Designing a minibinder for a Halostella DUF7344 protein

The target is a DUF7344 domain-containing protein from Halostella.

Target sequence: MAESNQQVSQKRFTNSATDLPLDNVFEVLADQRRRNLLRYLLECDPPATVTEMADALLADAGTEGVEERRNLRISLHHVHLPKLDETGFVDYDAETNRVVGRNGIDQIAPYLDITETLER

Starting binder: SLERIKEIAKAVLYFSSLERKAKKRIKELKKEIKEVKKEESEESEEELEELEEELELLQIARPILKQIVKSQKSRLPANIVKEVDEQLKNDNNN

Co-folded model of the target and the binder:
């Protein structure tokens, strides 16, 4: 660990995410639910299911209503996962309800870490 | 399109708020580091290391956040940038 933390962090941030469209990255990261989905995808063994993602998001919120789970699954299926697929972050298979992060998705981790640090 | 302009404006607002939180936290960290240094104990040395590590991270992150805001603003019409800036000014006063 001879490199300073500042130099290492700048290399990660200034390295071109050539597989990720940077403008889309920032648009996607502006939504809290999408940030939480991406955090989960970075840690899970692929593929993730919509049910697993909904459970993880509800556990973080500390809520366990049957209707809340249903509403969350609906929004993931119809809004958030299609958006992540359309913008190049994931491959979402709506027929099997499975999600895989695309190659290079781990390049967003430093941006997610910043958002997590500054939100609490 | 209008929908895309709204998404870009949302990103400007969000990352601007993060930059302002980083600025405020950096100021707080500098004060806390000064106070902890006065204590000169083993417990305060560990606390100091944690505070300095956070400060270093935020000093790297803040310029990046500023560049993100600038980049996203350049994608918006001028009248929308004016509206976003007014909202940020009002949020800052609260």
């Amino acid at each position: 660990m001879a490199e300073s933390n500042q130099q290492v962090s700048q290399k990660r941030f200034t390295n071109s995410a050539t597989d990720l469209p940077l403008d889309n990255v920032f648009e996607v990261l502006a939504d809290q639910r999408r940030r939480n989905l991406l955090r989960y995808l970075l840690e899970c063994d692929p593929p993730a299911t919509v049910t697993e993602m909904a459970d993880a998001l509800l556990a973080d919120a500390g809520t366990e209503g049957v209707e809340e789970r249903r509403n969350l699954r609906i929004s993931l299926h119809h809004v958030h996962l299609p958006k992540l697929d359309e913008t190049g972050f994931v491959d979402y298979d709506a027929e099997t309800n499975r999600v895989v992060g695309r190659n290079g998705i781990d390049q967003i981790a430093p941006y997610l870490d910043i958002t997590e640090t500054l939100e609490r | 399109s209008l929908e895309r302009i709204k998404e870009i404006a949302k990103a400007v607002l969000y990352f601007s708020s993060l930059e302002r939180k980083a600025k405020k936290r950096i100021k707080e960290l500098k004060k806390e580091i000064k106070e902890v240094k006065k204590e000169e104990s083993e417990e305060s040395e560990e606390e100091l290391e944690e505070l300095e590590e956070e400060l270093e991270l935020l000093q790297i992150a803040r310029p990046i956040l500023k560049q993100i805001v600038k980049s996203q603003k350049s994608r918006l019409p001028a009248n929308i940038v004016k509206e976003v800036d007014e909202q940020l000014k009002n949020d800052n006063n609260n």

All structures and binding effects here are predictions from computer-modelled interfaces, not measurements.

1. What does R4K/L18F/I64V/I68E do to the starting binder? It ranks far lower, with no reliable pose, so the start remains the parent, meaning the best design so far. There, R4 forms a salt bridge with target E27, while L18, I64 and I68 cover target T115, L118, F13, F26 and Y111. Putting glutamate against aromatic rings may be costly, though any of the replacements could contribute.

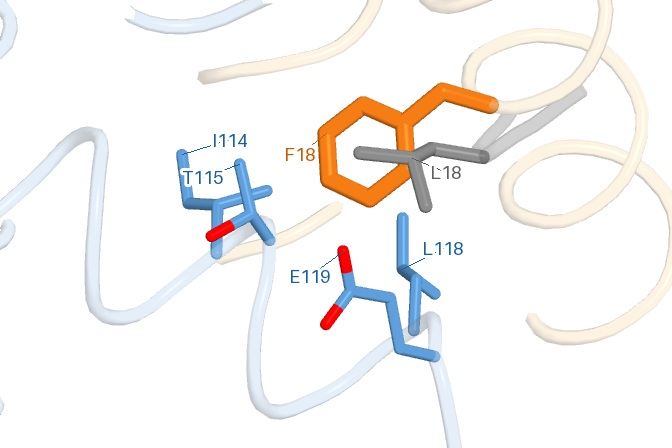
L18F beside target I114, T115, L118 and E119, with old side chains gray, new ones orange and target residues blue. Only one of the repeated predictions is pictured each time, with dashes for its possible hydrogen bonds; the text follows the consensus of the predictions, so the two can differ.

2. How does Y14K/L18P/L65Y/Q72I fare? Predicted binding is much weaker, and the binder's placement is uncertain. The parent's Y14 hydrogen-bonds to target R35 and E119, its Q72 does so to target D23, and its L65 touches target I114. These hydrogen bonds may be lost, and proline at 18 could distort the first helix.

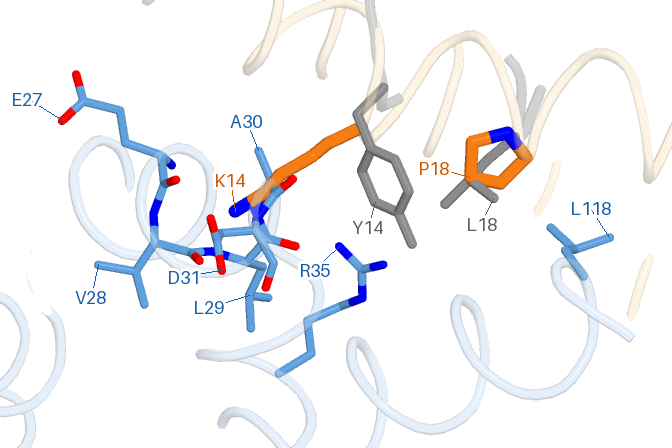
Y14K/L18P, overlaid on the parent's pose, near target A30, D31, R35 and L118.

3. What happens with L18H/K21R/A22M/I60L? Predicted affinity decreases sharply, and no dependable pose emerges. Binder L18, K21 and A22 originally cluster around target L118, while I60 rests on target Q6, S9 and F13. A more polar histidine and a bulkier methionine may fit poorly around L118.

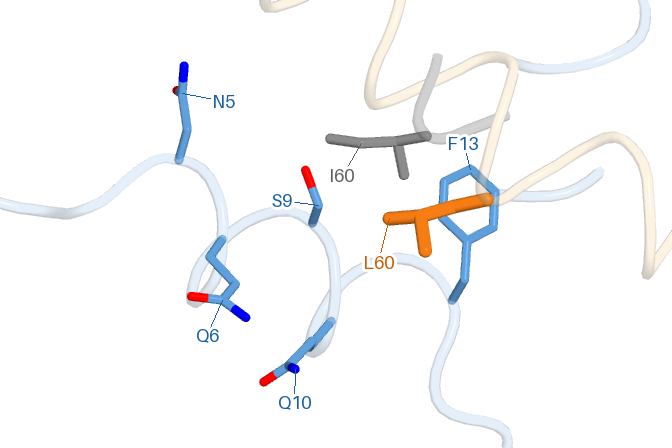
I60L near target Q6, S9 and F13.

4. Where does E7R/L18F/E56P place the design? It ranks far lower, without a trustworthy pose. The parent's E7 pairs with target R34, which arginine would probably repel, and its E56 hydrogen-bonds to the backbone of target Q6. Every variant that replaces binder L18 has fared badly, but none changes it alone.

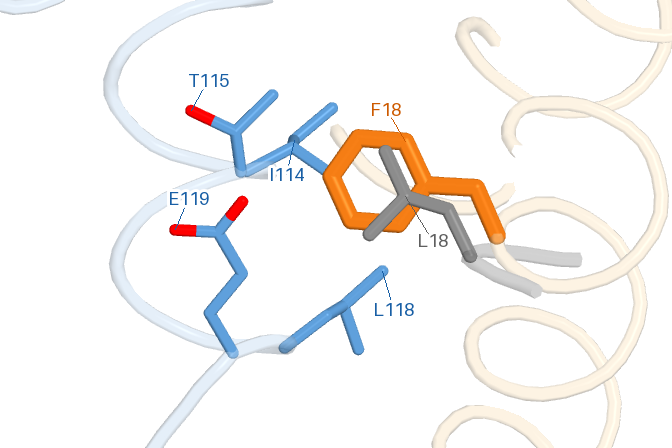
L18F next to target I114, T115 and L118.

5. What is the effect of I8E/E52K/L57F? The variant is predicted to bind better and becomes the parent. In the second helix, L57 only grazed target T117, whereas F57 lies against target F13, D113 and I114. Binder E8 gives up the contact I8 made with target E27, and position 52 has no lasting contact either way. Elsewhere, binder F15 gains target L29 and A30, while binder K10 and Q72 lose their bonds to target D31 and D23. The ring's wider coverage is a plausible cause, though it is not tested alone.

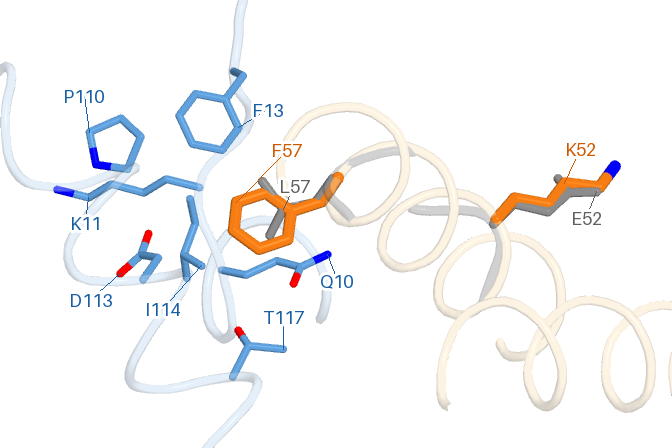
L57F/E52K, with the earlier binder overlaid on the variant's pose, and target F13, D113, I114 and T117.

6. How does F15L/L58M/I64M/L65Y compare? It is predicted to weaken binding greatly. Binder L15 loses target A30, and M64 keeps target Y111 but loses F13 and F26. Binder M58 adds target I114, while Y65 trades I114 for L118 and a hydrogen bond to T115. The new contacts apparently cannot make up for the lost hydrophobic packing.

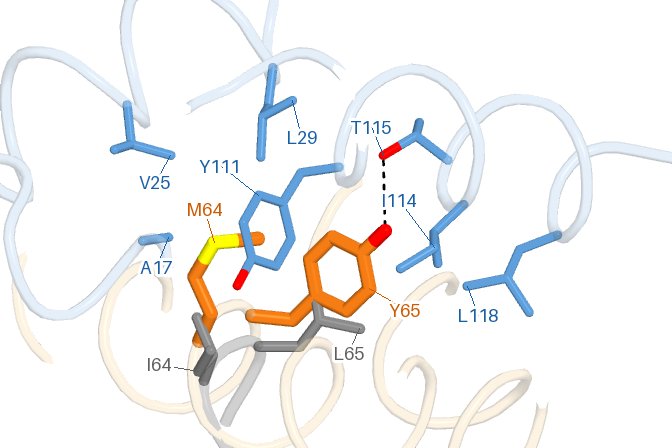
I64M/L65Y among target Y111, I114, T115 and L118.

7. What does Q72K do on its own? Predicted affinity increases, and the replacement is carried forward. Binder Q72 only brushed target F26, and K72 just brushes F26 and E27, so the contacts explain little. A positive charge may suit the nearby acidic target residues D23 and E27.

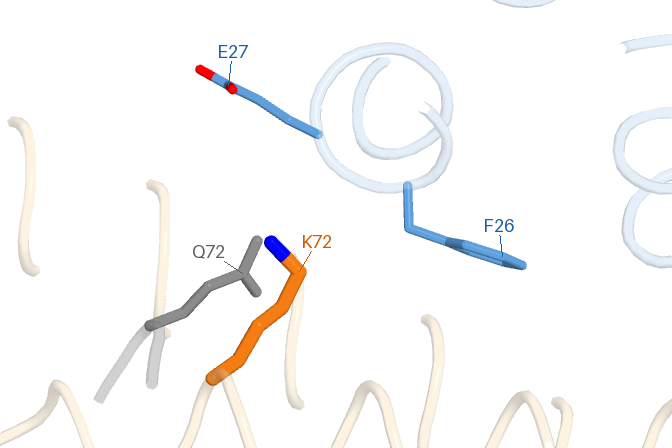
Q72K beside target F26 and E27.

8. And what about I64F alone? This variant is predicted to bind much worse. Binder I64 lay against target F13 and F26, but F64 meets target L22 instead, and the pose shifts. Binder F57 loses target D113 and T117, L58 loses target L118, and E7 approaches the like-charged target D31. In this parent, the larger ring seems to displace the binder.

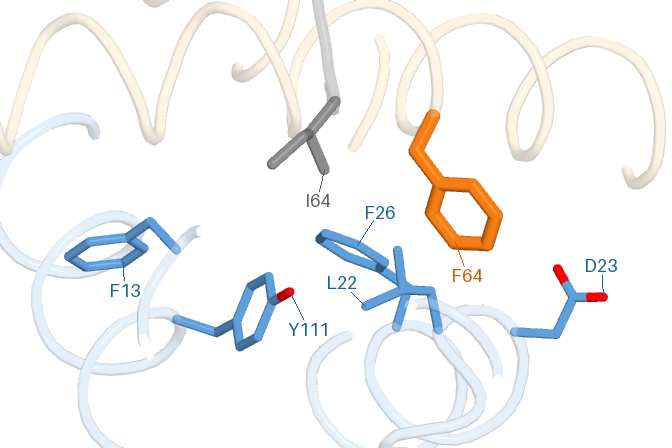
I64F with target F13, L22, F26 and Y111.

9. What follows from F15M? Predicted binding is far weaker. Binder F15 spans target F26, L29 and A30, while M15 reaches only F26. The pose moves, and binder K21 loses its hydrogen bond to the backbone of target L118. A broad, rigid ring probably fills this site better than a flexible chain.

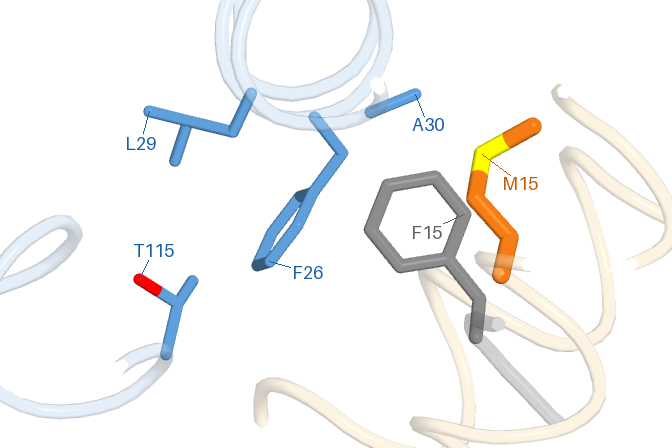
F15M near target F26, L29 and A30.

10. How does the design respond to A22E? Predicted affinity decreases steeply. Binder E22 still touches target L118, as alanine did, but binder K21 loses its hydrogen bond there and I68 leaves target L22. A larger, charged side chain probably sits poorly against the nonpolar L118.

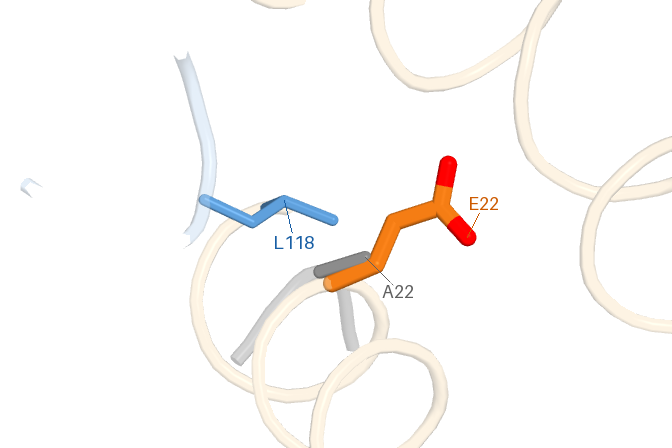
A22E beside target L118.

11. What difference does Y14N make? The design ranks far lower, and its pose becomes unreliable. Binder Y14 both rests against and hydrogen-bonds to target R35 and E119. Asparagine can also form hydrogen bonds, but likely lacks the reach and flat surface to do both jobs.

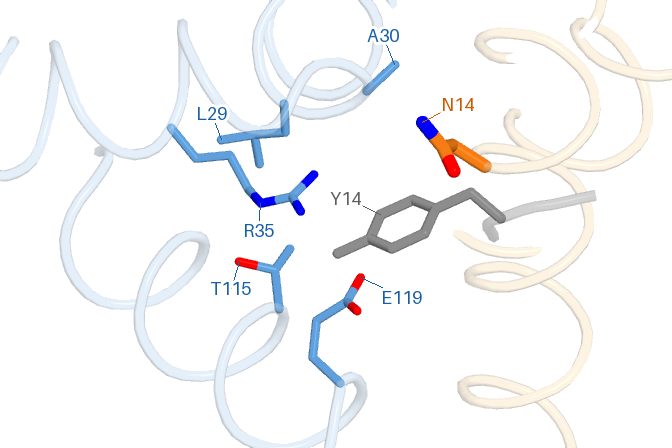
Y14N near target R35, T115 and E119.

12. How does F15N/L18Y/K72W turn out? It is predicted to weaken binding severely, leaving no credible pose. Polar asparagine replaces the binder ring covering target F26, L29 and A30, and tyrosine may crowd target T115 and L118. Tryptophan also removes the charge added in step 7, so the causes cannot be separated.

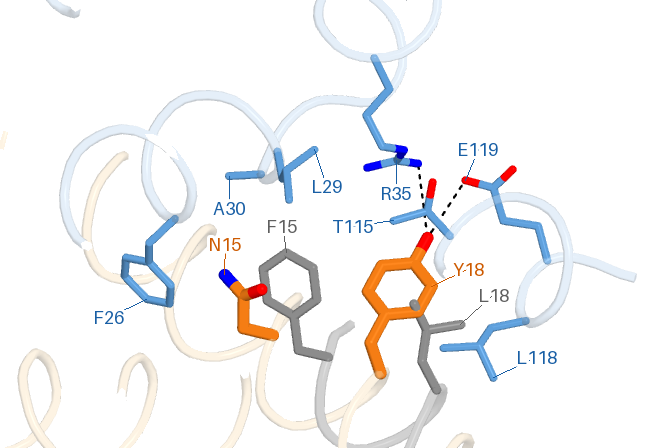
F15N/L18Y with target F26, L29, A30, T115 and L118.

13. What comes of E8I/F57L/I60V? The variant is predicted to bind far worse. Binder F57 touched target R12, F13, D113, I114 and T117, but L57 keeps only I114. Binder V60 holds target F13 and loses S9 and Q10. Although binder I8 gains target F26 and K72 forms a salt bridge with target D23, the smaller side chains at 57 and 60 probably leave too much uncovered.

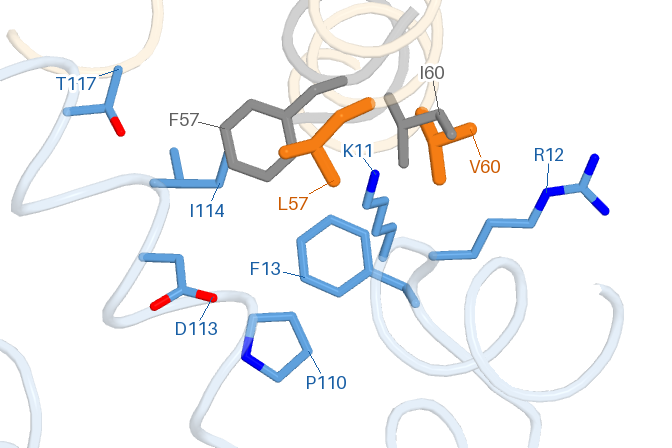
F57L/I60V near target R12, F13, D113, I114 and T117.

14. Where does A22S/A61E/I68V/K72R land? It ranks much lower, with no convincing pose. In the parent, A22 touches target L118, A61 touches target I114, and I68 meets target L22 and F26. Glutamate at 61 may force a charge into a tight nonpolar space, though the other replacements could matter too.

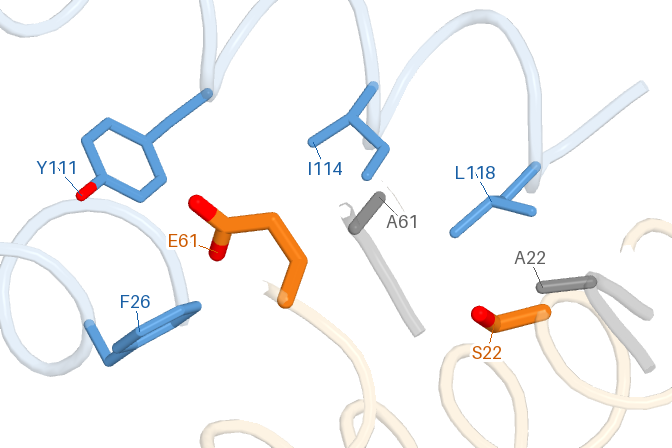
A22S/A61E with target Y111, I114 and L118.

15. What results from F15L/E49H/I60F/I64V? Predicted affinity decreases greatly. Binder F60 abandons target S9, Q10 and F13 for L22, and V64 also trades F13 for L22. Binder L15 loses target L29, and H49 loses a faint contact with target N5. The shifted pose brings binder E7 and E8 near target D31 and E27, so repulsion may add to the lost packing.

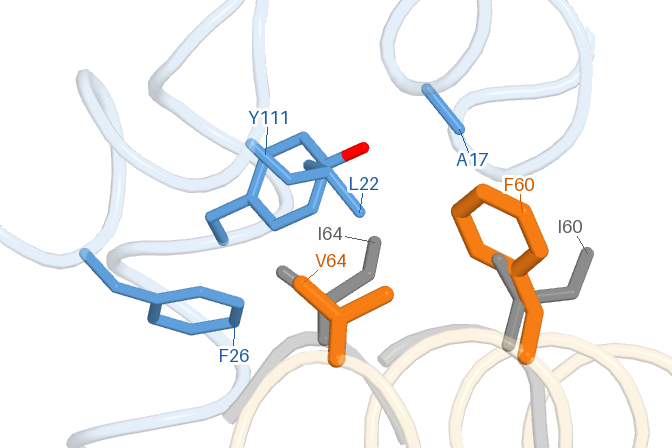
I60F/I64V, with the parent overlaid on the variant's pose, near target A17, L22, F26 and Y111.

16. How does K21F/E56H/F57W/L65V perform? Predicted binding is much weaker, and the pose is uncertain. The parent's K21 and E56 hydrogen-bond to the backbone at target L118 and Q6, and its F57 and L65 both touch target I114. Those bonds may be lost, and tryptophan may be too large for position 57.

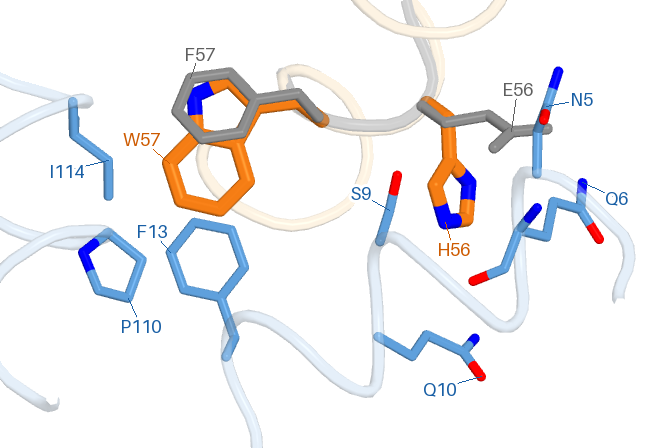
E56H/F57W, overlaid on the parent's pose, near target N5, Q6, F13 and I114.

17. What does R4I/E8I/A11G/I64F do? It is predicted to strengthen binding and becomes the parent. The pose shifts, and binder F64 lies among target F13, A17, Y111 and I114, where I64 met F13 and F26. Binder I8 now rests on target D23 and E27, while I4 and G11 make only light contact. Binder E7 regains its salt bridge with target R34, though K21 lets go of target L118. Since I64F alone ranked far lower in step 8, its effect appears to depend on the accompanying replacements. Glycine may give the first helix room to settle differently, but no variant isolates this.

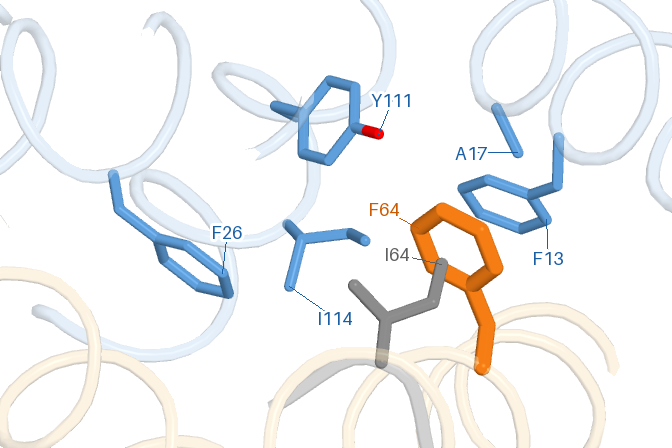
I64F among target F13, A17, F26, Y111 and I114.

The best design overall comes from step 17 and carries R4I/A11G/E52K/L57F/I64F/Q72K, with I8 restored. It ranks far higher than the start, and its interface is predicted with confidence.

Final binder: SLEIIKEIAKGVLYFSSLERKAKKRIKELKKEIKEVKKEESEESEEELEELKEELEFLQIARPFLKQIVKSKKSRLPANIVKEVDEQLKNDNNN

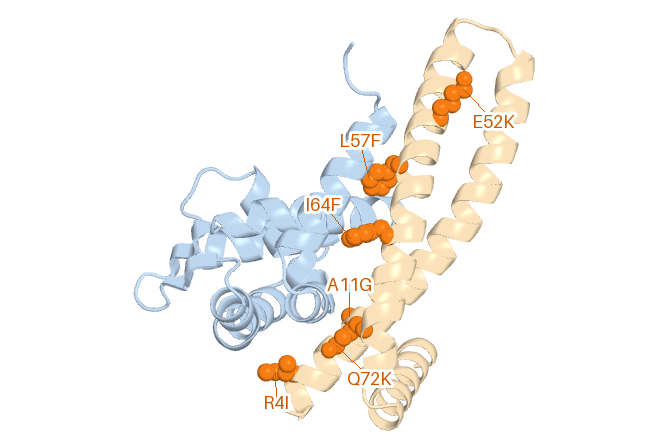
The whole final complex, with the target pale blue, the binder pale orange and side chains that differ from the start as orange spheres.

What does this target want from a binder? The predictions favor a hydrophobic face spread across two helices. On the first, binder F15 covers target F26, L29, Y111 and T115, and Y14 hydrogen-bonds to target R35 and E119. Single replacements support keeping both rings. Binder L18 and a small, nonpolar A22 sit against target L118.

On the second helix, the predictions favor phenylalanine at 57, over target F13 and I114, and at 64 when accompanied by the first-helix replacements of step 17. Binder L58, I60, A61, L65 and I68 complete the nonpolar face, although none is tested alone. Complementary charges line the edge, with binder E7, E54 and K72 pairing with target R34, R120 and D23.

The predictions argue against putting charge into the nonpolar face, trading the rings at 14, 15 and 57 for smaller side chains, adding bulk where it displaces the binder, and bringing acidic residues close to target E27 or D31.